# Designing a minibinder against a DUF1840 protein

The target is a DUF1840 domain-containing protein from Pseudomonadota.

Target sequence: MLIKFYSKVGSFTMFGDIATRLIKMMGHSGTVPGAIRADGLASAREKLHAAVAAAGSEPAEEPTDGDEDEKPPVTLHQRAYPLLELLERAEKEDCDVLWDKA

Starting binder sequence: GKFTSKKMKGARVTVNEEGDIKRVIVLLDADASKANRKKLIKYLKKIAKKLKIGSSISIIELDPKDPPNPKVDKLDFKSEKKADKFLDKFIQ

A model of the two together, with the target as the first chain:
Amino acid sequence: MLIKFYSKVGSFTMFGDIATRLIKMMGHSGTVPGAIRADGLASAREKLHAAVAAAGSEPAEEPTDGDEDEKPPVTLHQRAYPLLELLERAEKEDCDVLWDKA
Amino acid sequence: GKFTSKKMKGARVTVNEEGDIKRVIVLLDADASKANRKKLIKYLKKIAKKLKIGSSISIIELDPKDPPNPKVDKLDFKSEKKADKFLDKFIQ
């Protein structure tokens, strides 16, 4: 399942499992569809950033077996970055952020 | 896709278009007055006349005292008659 985030300042899509986790980290109940009003974006962004920082460098995927050329696993912060960026831009433009199944 | 948003008293209506309107997402204050709900529903019925099968209307009812826990109702559009019936529930 894919979830698309919408705003006046842009949109993007991500896998539903990680999207739902990040939505809950914003302090939202995790409904799909859902929304954060413009006046709640600063709080949502701060909560998401803090929750992602608290998780540390926790890998999002199982390690691959034995490939020495393997890149480091994608961190939760790296996966959260597009949402953090969208929340920041939407806050600056005073617009809502919404999401729904893609 | 094209993303537009209209603020109304007690609500905000967001429309996502990919050629045709694909999604109508409504943020509705749970404490919105009956008068404001009637204006919102009248506006949404105008949008519903433009919808096609494959589109949806989602009503996200937000309690101002508990914003993280909305009540969500979704209609997958089948006909204007069914959309009107769905929308009329929110005047009450």

The site on the target includes strand residues Lys4, Tyr6, Ser7, Gly34 to Ile36 and Leu98 to Lys101. Its loops contribute Lys8, Gly27 to Ser29, Thr31, Pro33, Arg37, Asp96 and Ala102, and a helix adds Lys47.

All structures and binding effects here are computed, and confirming them would take experiments. Each variant is made from the running best, initially the starting binder, and compared with it. Edits always refer to the binder.

## 1. D29N+I60T

Problem: The starting binder has no reliable pose on the target, so its contacts are unknown. What happens when its Asp29, in strand 3, becomes asparagine and its Ile60, in strand 4, becomes threonine?

Solution: The variant scores below the starting binder and also lacks a reliable pose. Losing either the negative charge or the hydrophobic bulk could be responsible.

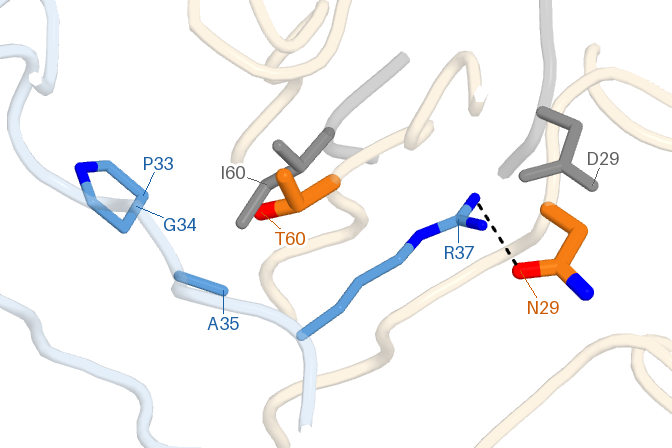
D29N+I60T, with old side chains in gray, new ones in orange, and target Pro33, Gly34, Ala35 and Arg37 in blue. Throughout, dashed lines are the polar contacts of just the one model drawn; some don't hold up in repeat predictions, and the text doesn't count them.

## 2. I60A

Problem: What if binder Ile60 alone changes, this time to alanine?

Solution: Predicted affinity falls, with no trustworthy contacts to explain why. Both variants that shrink this residue lose ground, which suggests that a large hydrophobic side chain is useful here.

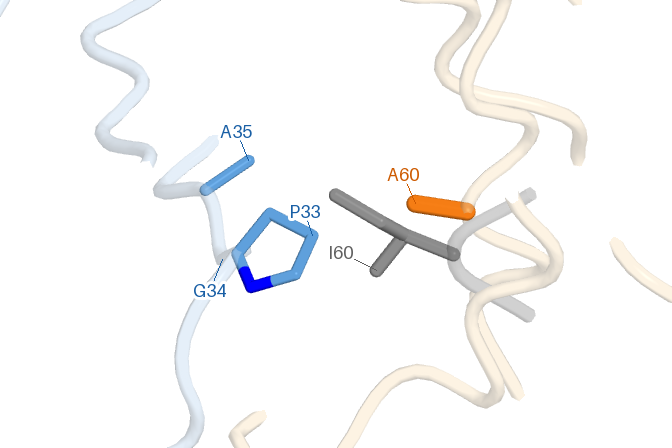
I60A beside target Pro33, Gly34 and Ala35.

## 3. D29S+K74G

Problem: Binder Asp29 becomes serine, and Lys74 in strand 5 becomes glycine. How does the design fare without these charges?

Solution: It is predicted to bind more weakly, and its placement stays uncertain. Glycine can destabilize a strand, and either charge might matter, but the effects cannot be separated.

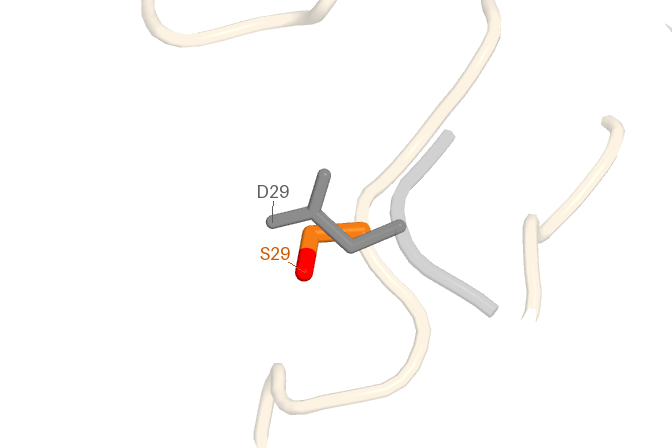
D29S, with the old binder laid onto the new pose and no target residue near enough to draw.

## 4. T14S+R23E

Problem: Binder Thr14 in strand 2 loses a methyl group, while Arg23 in strand 3 switches from positive to negative. What follows?

Solution: The pair is computed to be unfavorable. Charge reversal is the more drastic edit, but without a dependable pose the cause remains open.

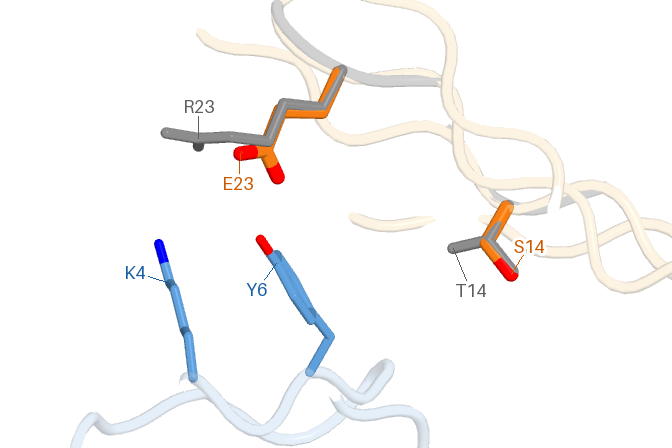
T14S+R23E with target Lys4 and Tyr6, the old binder superimposed on the new pose.

## 5. L27F+Y43A

Problem: The binder gains an aromatic ring in place of Leu27, in strand 3, and loses one at Tyr43, in helix 1. What is the net effect?

Solution: This variant scores below the running best and cannot be placed with confidence. Either size change might disturb packing, though no contacts are available to show it.

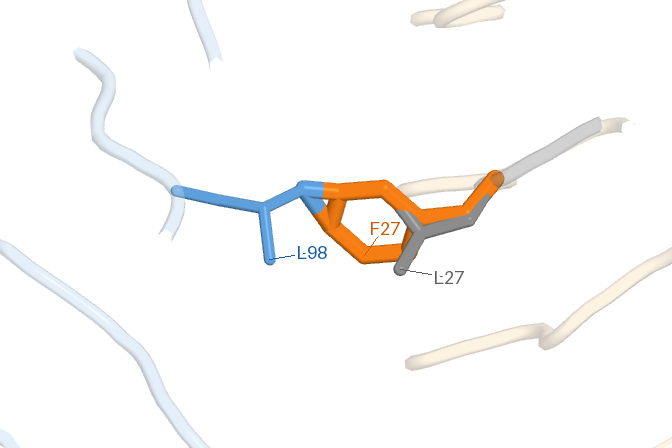
L27F with target Leu98, the old binder superimposed on the new pose.

## 6. P70H

Problem: Pro70 lies in a binder loop. How does histidine compare there?

Solution: Predicted affinity falls, and the pose remains unresolved. Proline restricts the backbone, so it may hold this part of the loop in a useful shape.

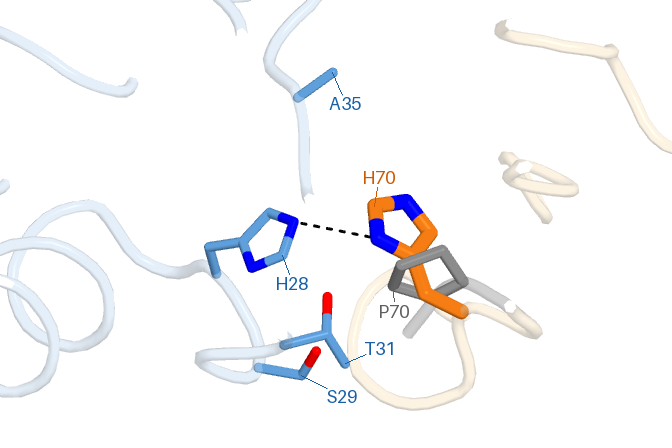
P70H near target His28, Ser29, Thr31 and Ala35.

## 7. R23E+I25L

Problem: In binder strand 3, Arg23 becomes glutamate and Ile25 becomes its isomer leucine. What does this combination do?

Solution: The binder is predicted to bind more weakly, again without a settled pose. Both variants carrying Glu23 fare poorly, which casts suspicion on that charge, although neither isolates it.

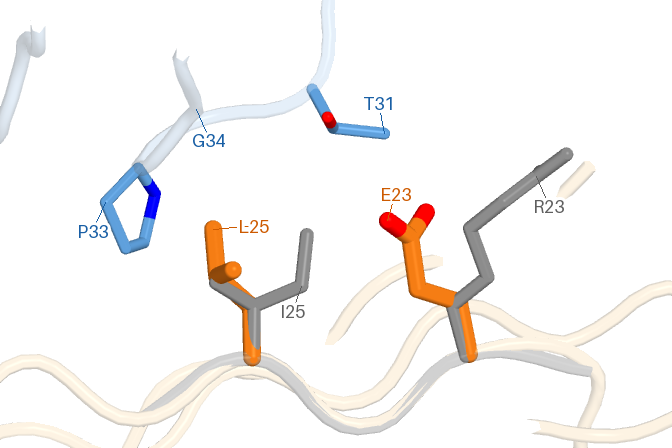
R23E+I25L with target Thr31, Pro33 and Gly34, the old binder laid onto the new pose.

## 8. R23M

Problem: What if binder Arg23 becomes methionine, which is long but uncharged?

Solution: The variant scores about level with the running best, and its pose is still uncertain. A positive charge here seems dispensable in this background.

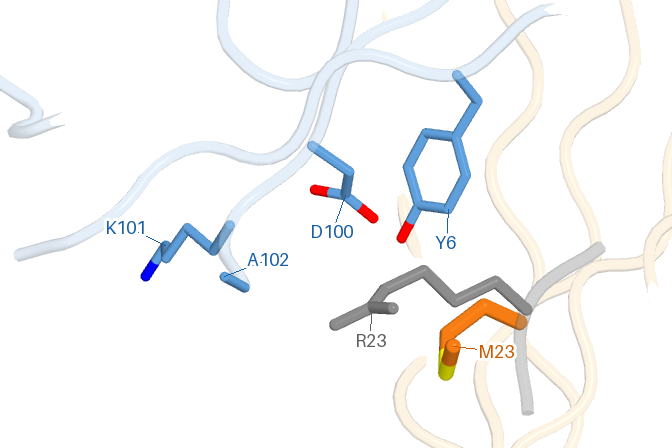
R23M near target Tyr6, Asp100, Lys101 and Ala102.

## 9. R23M+V72A

Problem: The same methionine now comes with a trim of binder Val72, in strand 5, to alanine. How does the pair compare?

Solution: Predicted affinity is about the same, so the starting binder remains the running best. The model does settle on a pose, with Met23 against target Tyr6 and Asp100, and Ala72 against target Pro33, but these contacts bring no clear advantage.

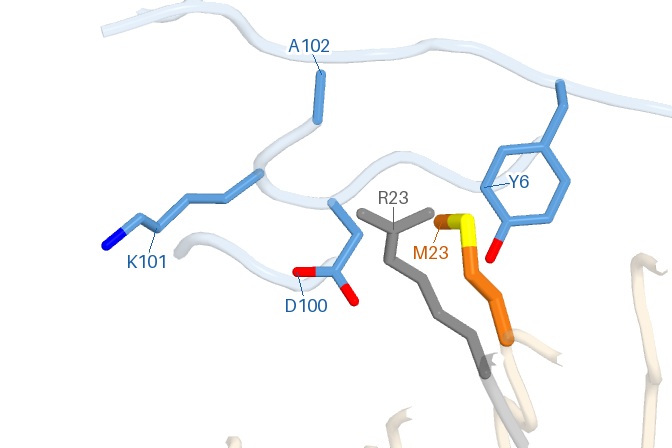
R23M in the paired variant, with target Tyr6, Asp100, Lys101 and Ala102.

## 10. F3V+L62F

Problem: Binder Phe3 in strand 1 shrinks to valine, and Leu62 in strand 4 grows to phenylalanine. Neither old residue has known contacts. What is the result?

Solution: The variant scores far above the starting binder and becomes the running best. Val3 rests on target Tyr6, and Phe62 lies against target Ala35 and Arg37. An aromatic face suits both a methyl group and an arginine side chain, so Phe62 may anchor the pose, but neither edit is tested alone.

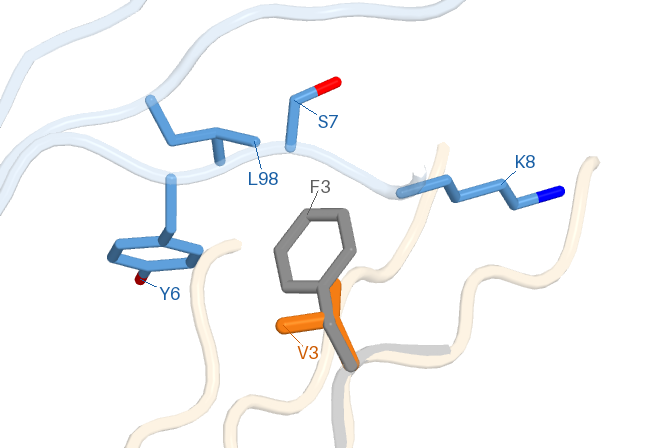
F3V beside target Tyr6, Ser7, Lys8 and Leu98.

## 11. P68N

Problem: Binder Pro68, in a loop, hydrogen-bonds through its backbone to target Ser29. What does asparagine do in its place?

Solution: Predicted affinity rises sharply, and P68N is carried forward. Asn68 keeps the backbone-to-backbone bond with target Ser29 and also meets target Gly27 and His28. Elsewhere, binder Ile60 gains contact with target Pro33. Replacing the rigid ring with a small polar side chain probably lets the two loops fit more closely.

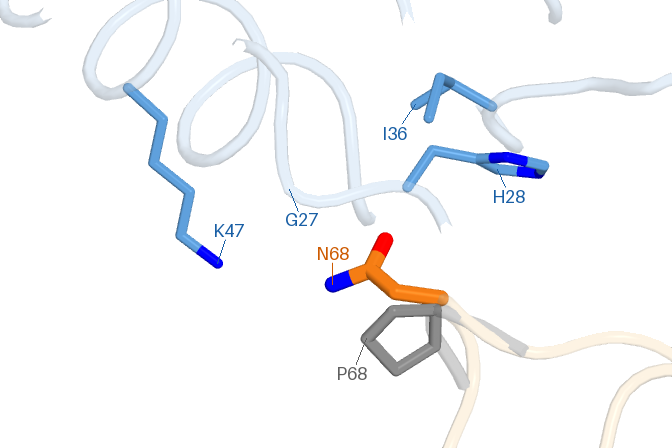
P68N with target Gly27, His28, Ile36 and Lys47.

## 12. R12K+V72G

Problem: Binder Arg12, in strand 2, forms a salt bridge with target Asp96, while Val72 sits against target Thr31 and Pro33. What happens when they become lysine and glycine, respectively?

Solution: The modelled interface deteriorates severely. Lys12 keeps the salt bridge, but Gly72 makes no lasting contact. Binder Ile60 also leaves target Pro33, and Asn68 leaves target His28, although Lys74 gains contact with target Pro33 and a salt bridge to target Asp100. Glycine is the likelier cause, though it is not isolated. Unlike the alanine tolerated earlier, it offers nothing for packing and may loosen the strand.

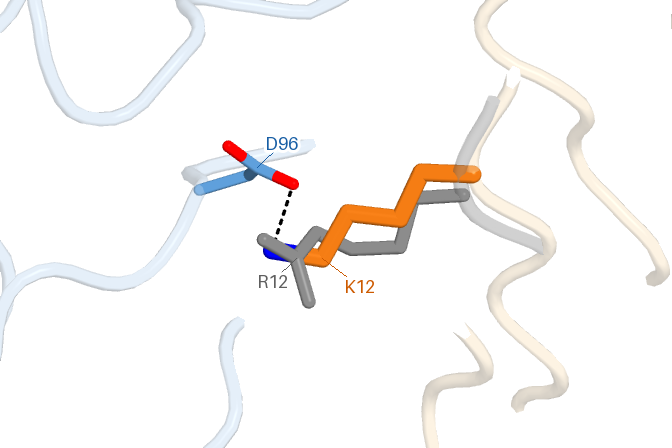
R12K beside target Asp96.

## 13. V3F+I25F

Problem: Binder Val3 touches target Tyr6, and Ile25 touches target Leu98 and Asp100. How does phenylalanine at both positions fare?

Solution: The design is predicted to bind more tightly and becomes the running best. The restored Phe3 covers target Tyr6, Ser7, Lys8 and Leu98, while Phe25 spans target Tyr6, Leu98, Trp99 and Asp100. Binder Arg23 gives up a hydrogen bond to the backbone of target Ala102, but gains packing and a hydrogen bond with target Tyr6 and a salt bridge with target Asp100. Binder Ile60 loses contact with target Pro33. Fuller coverage of the patch around target Tyr6 and Leu98 plausibly explains the gain, with each edit's share unresolved.

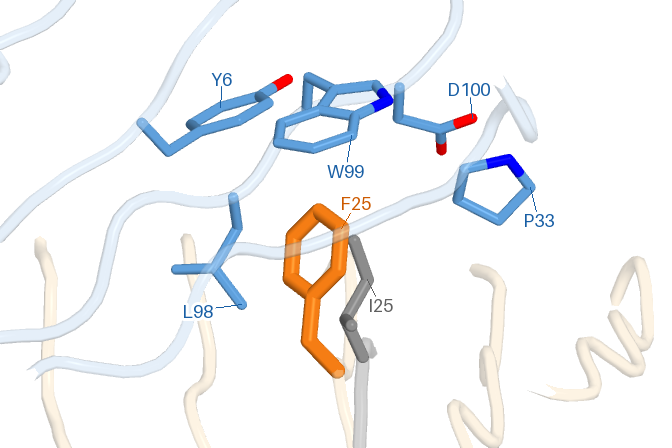
I25F among target Tyr6, Pro33, Leu98, Trp99 and Asp100.

## 14. N16L

Problem: Binder Asn16, in strand 2, lies against target Tyr6. What is the effect of a nonpolar leucine?

Solution: Predicted affinity hardly moves, and the edit is not kept. Leu16 meets the same tyrosine. Binder Glu18 gains a hydrogen bond to target Tyr6 and Leu27 reaches target Arg37, but Asn69 loses its hydrogen bond to target Ser29. These shifts may cancel out.

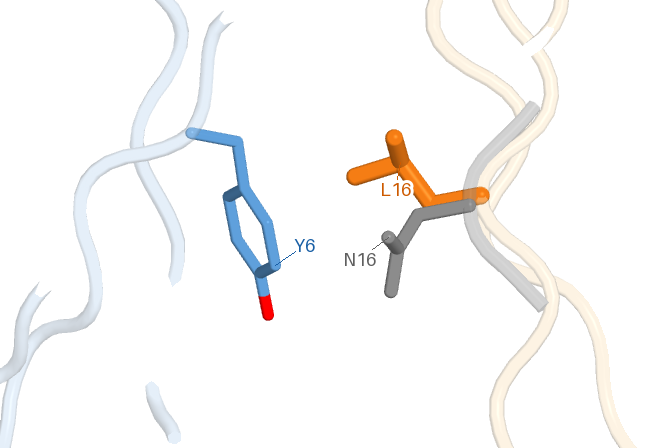
N16L beside target Tyr6.

## 15. N68S

Problem: Binder Asn68 contacts target Gly27 and His28 and shares a backbone hydrogen bond with target Ser29. How does the shorter serine compare?

Solution: The two score about equally, and Asn68 stays. Ser68 preserves the backbone bond and trades the packing for a hydrogen bond to the backbone of target Gly27. The earlier gain may therefore owe more to replacing proline than to asparagine itself.

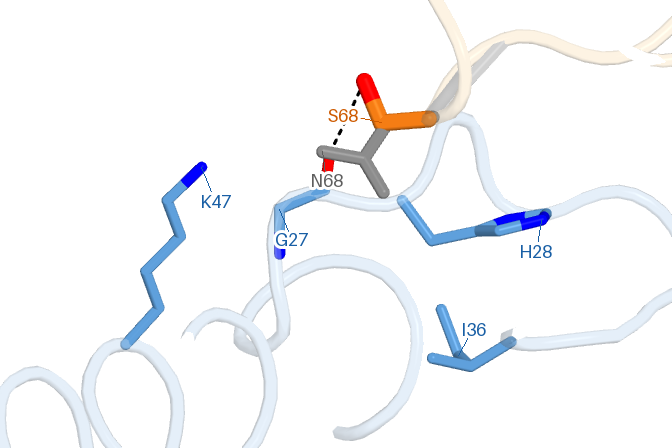
N68S with target Gly27, His28, Ile36 and Lys47.

## 16. F3D+N16S

Problem: Binder Phe3 contacts target Tyr6, Ser7, Lys8 and Leu98, and Asn16 contacts the same tyrosine. What follows when they become aspartate and serine?

Solution: The pair is computed to be roughly neutral, leaving the running best unchanged. Asp3 only grazes target Tyr6 and Ser7, Ser16 still meets target Tyr6, and Leu27 gains contact with target Arg37. Unless the other changes compensate, Phe3 contributes less than its broad contact suggests, which points to Phe25 as the likelier source of the gain in variant 13.

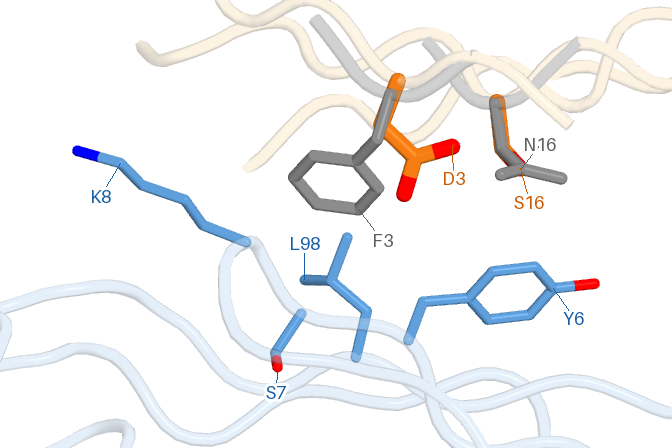
F3D+N16S near target Tyr6, Ser7, Lys8 and Leu98.

## 17. F25Q

Problem: Binder Phe25 rests on target Tyr6, Leu98, Trp99 and Asp100. What happens with glutamine, which can form hydrogen bonds?

Solution: The modelled interface deteriorates, so Phe25 stays. Gln25 touches target Leu98 and hydrogen-bonds to target Tyr6 and the backbone of target Trp99. However, binder Arg23 loses both its packing and its hydrogen bond with target Tyr6. The new polar bonds apparently cannot replace a ring that covers the patch and may help position its neighbor.

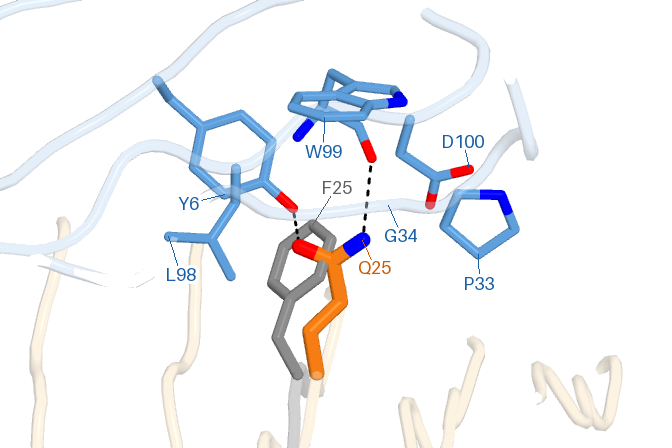
F25Q among target Tyr6, Pro33, Gly34, Leu98, Trp99 and Asp100.

## The overall best and what the target wants

Variant 13 is the overall best, scoring far above the start with a confidently modelled interface. Because position 3 returns to phenylalanine, its net edits are I25F+L62F+P68N.

Final binder sequence: GKFTSKKMKGARVTVNEEGDIKRVFVLLDADASKANRKKLIKYLKKIAKKLKIGSSISIIEFDPKDPNNPKVDKLDFKSEKKADKFLDKFIQ

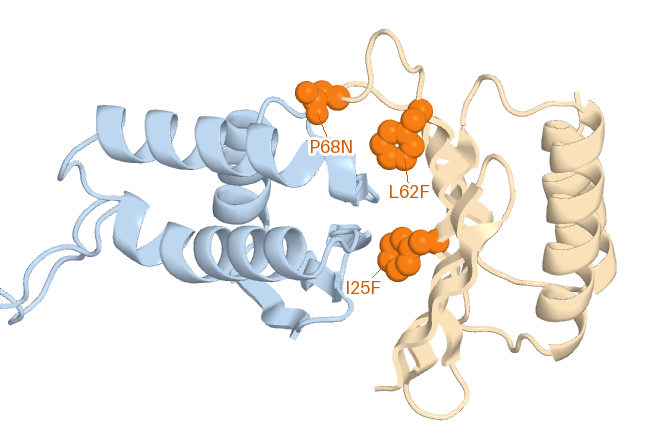
The final complex, with the target in pale blue, the binder in pale orange and side chains that differ from the start as orange spheres.

The predictions favor an aromatic ring at binder position 25, against target Tyr6 and Leu98, and a small polar residue, asparagine or serine, at 68, beside target Gly27 to Ser29. They also appear to favor phenylalanine at 62, against target Ala35 and Arg37, although that evidence comes from a paired edit. Supporting positions seem to want nonpolar side chains: Ile60 against target Gly34, Pro70 against target His28, and Val72 against target Thr31 and Pro33.

Complementary charges surround this packing in the model. Binder Arg12 pairs with target Asp96, Glu18 with target Lys4, Asp29 with target Arg37, and both Arg23 and Lys74 with target Asp100, though the value of each bridge is not established. Binder positions 3 and 16 look tolerant of varied side chains.

Single edits argue against glutamine at 25, alanine at 60, proline at 68 and histidine at 70. Less certainly, since the evidence comes from paired edits, the predictions also favor keeping the acid at 29 and avoiding glutamate at 23 and glycine in strand 5.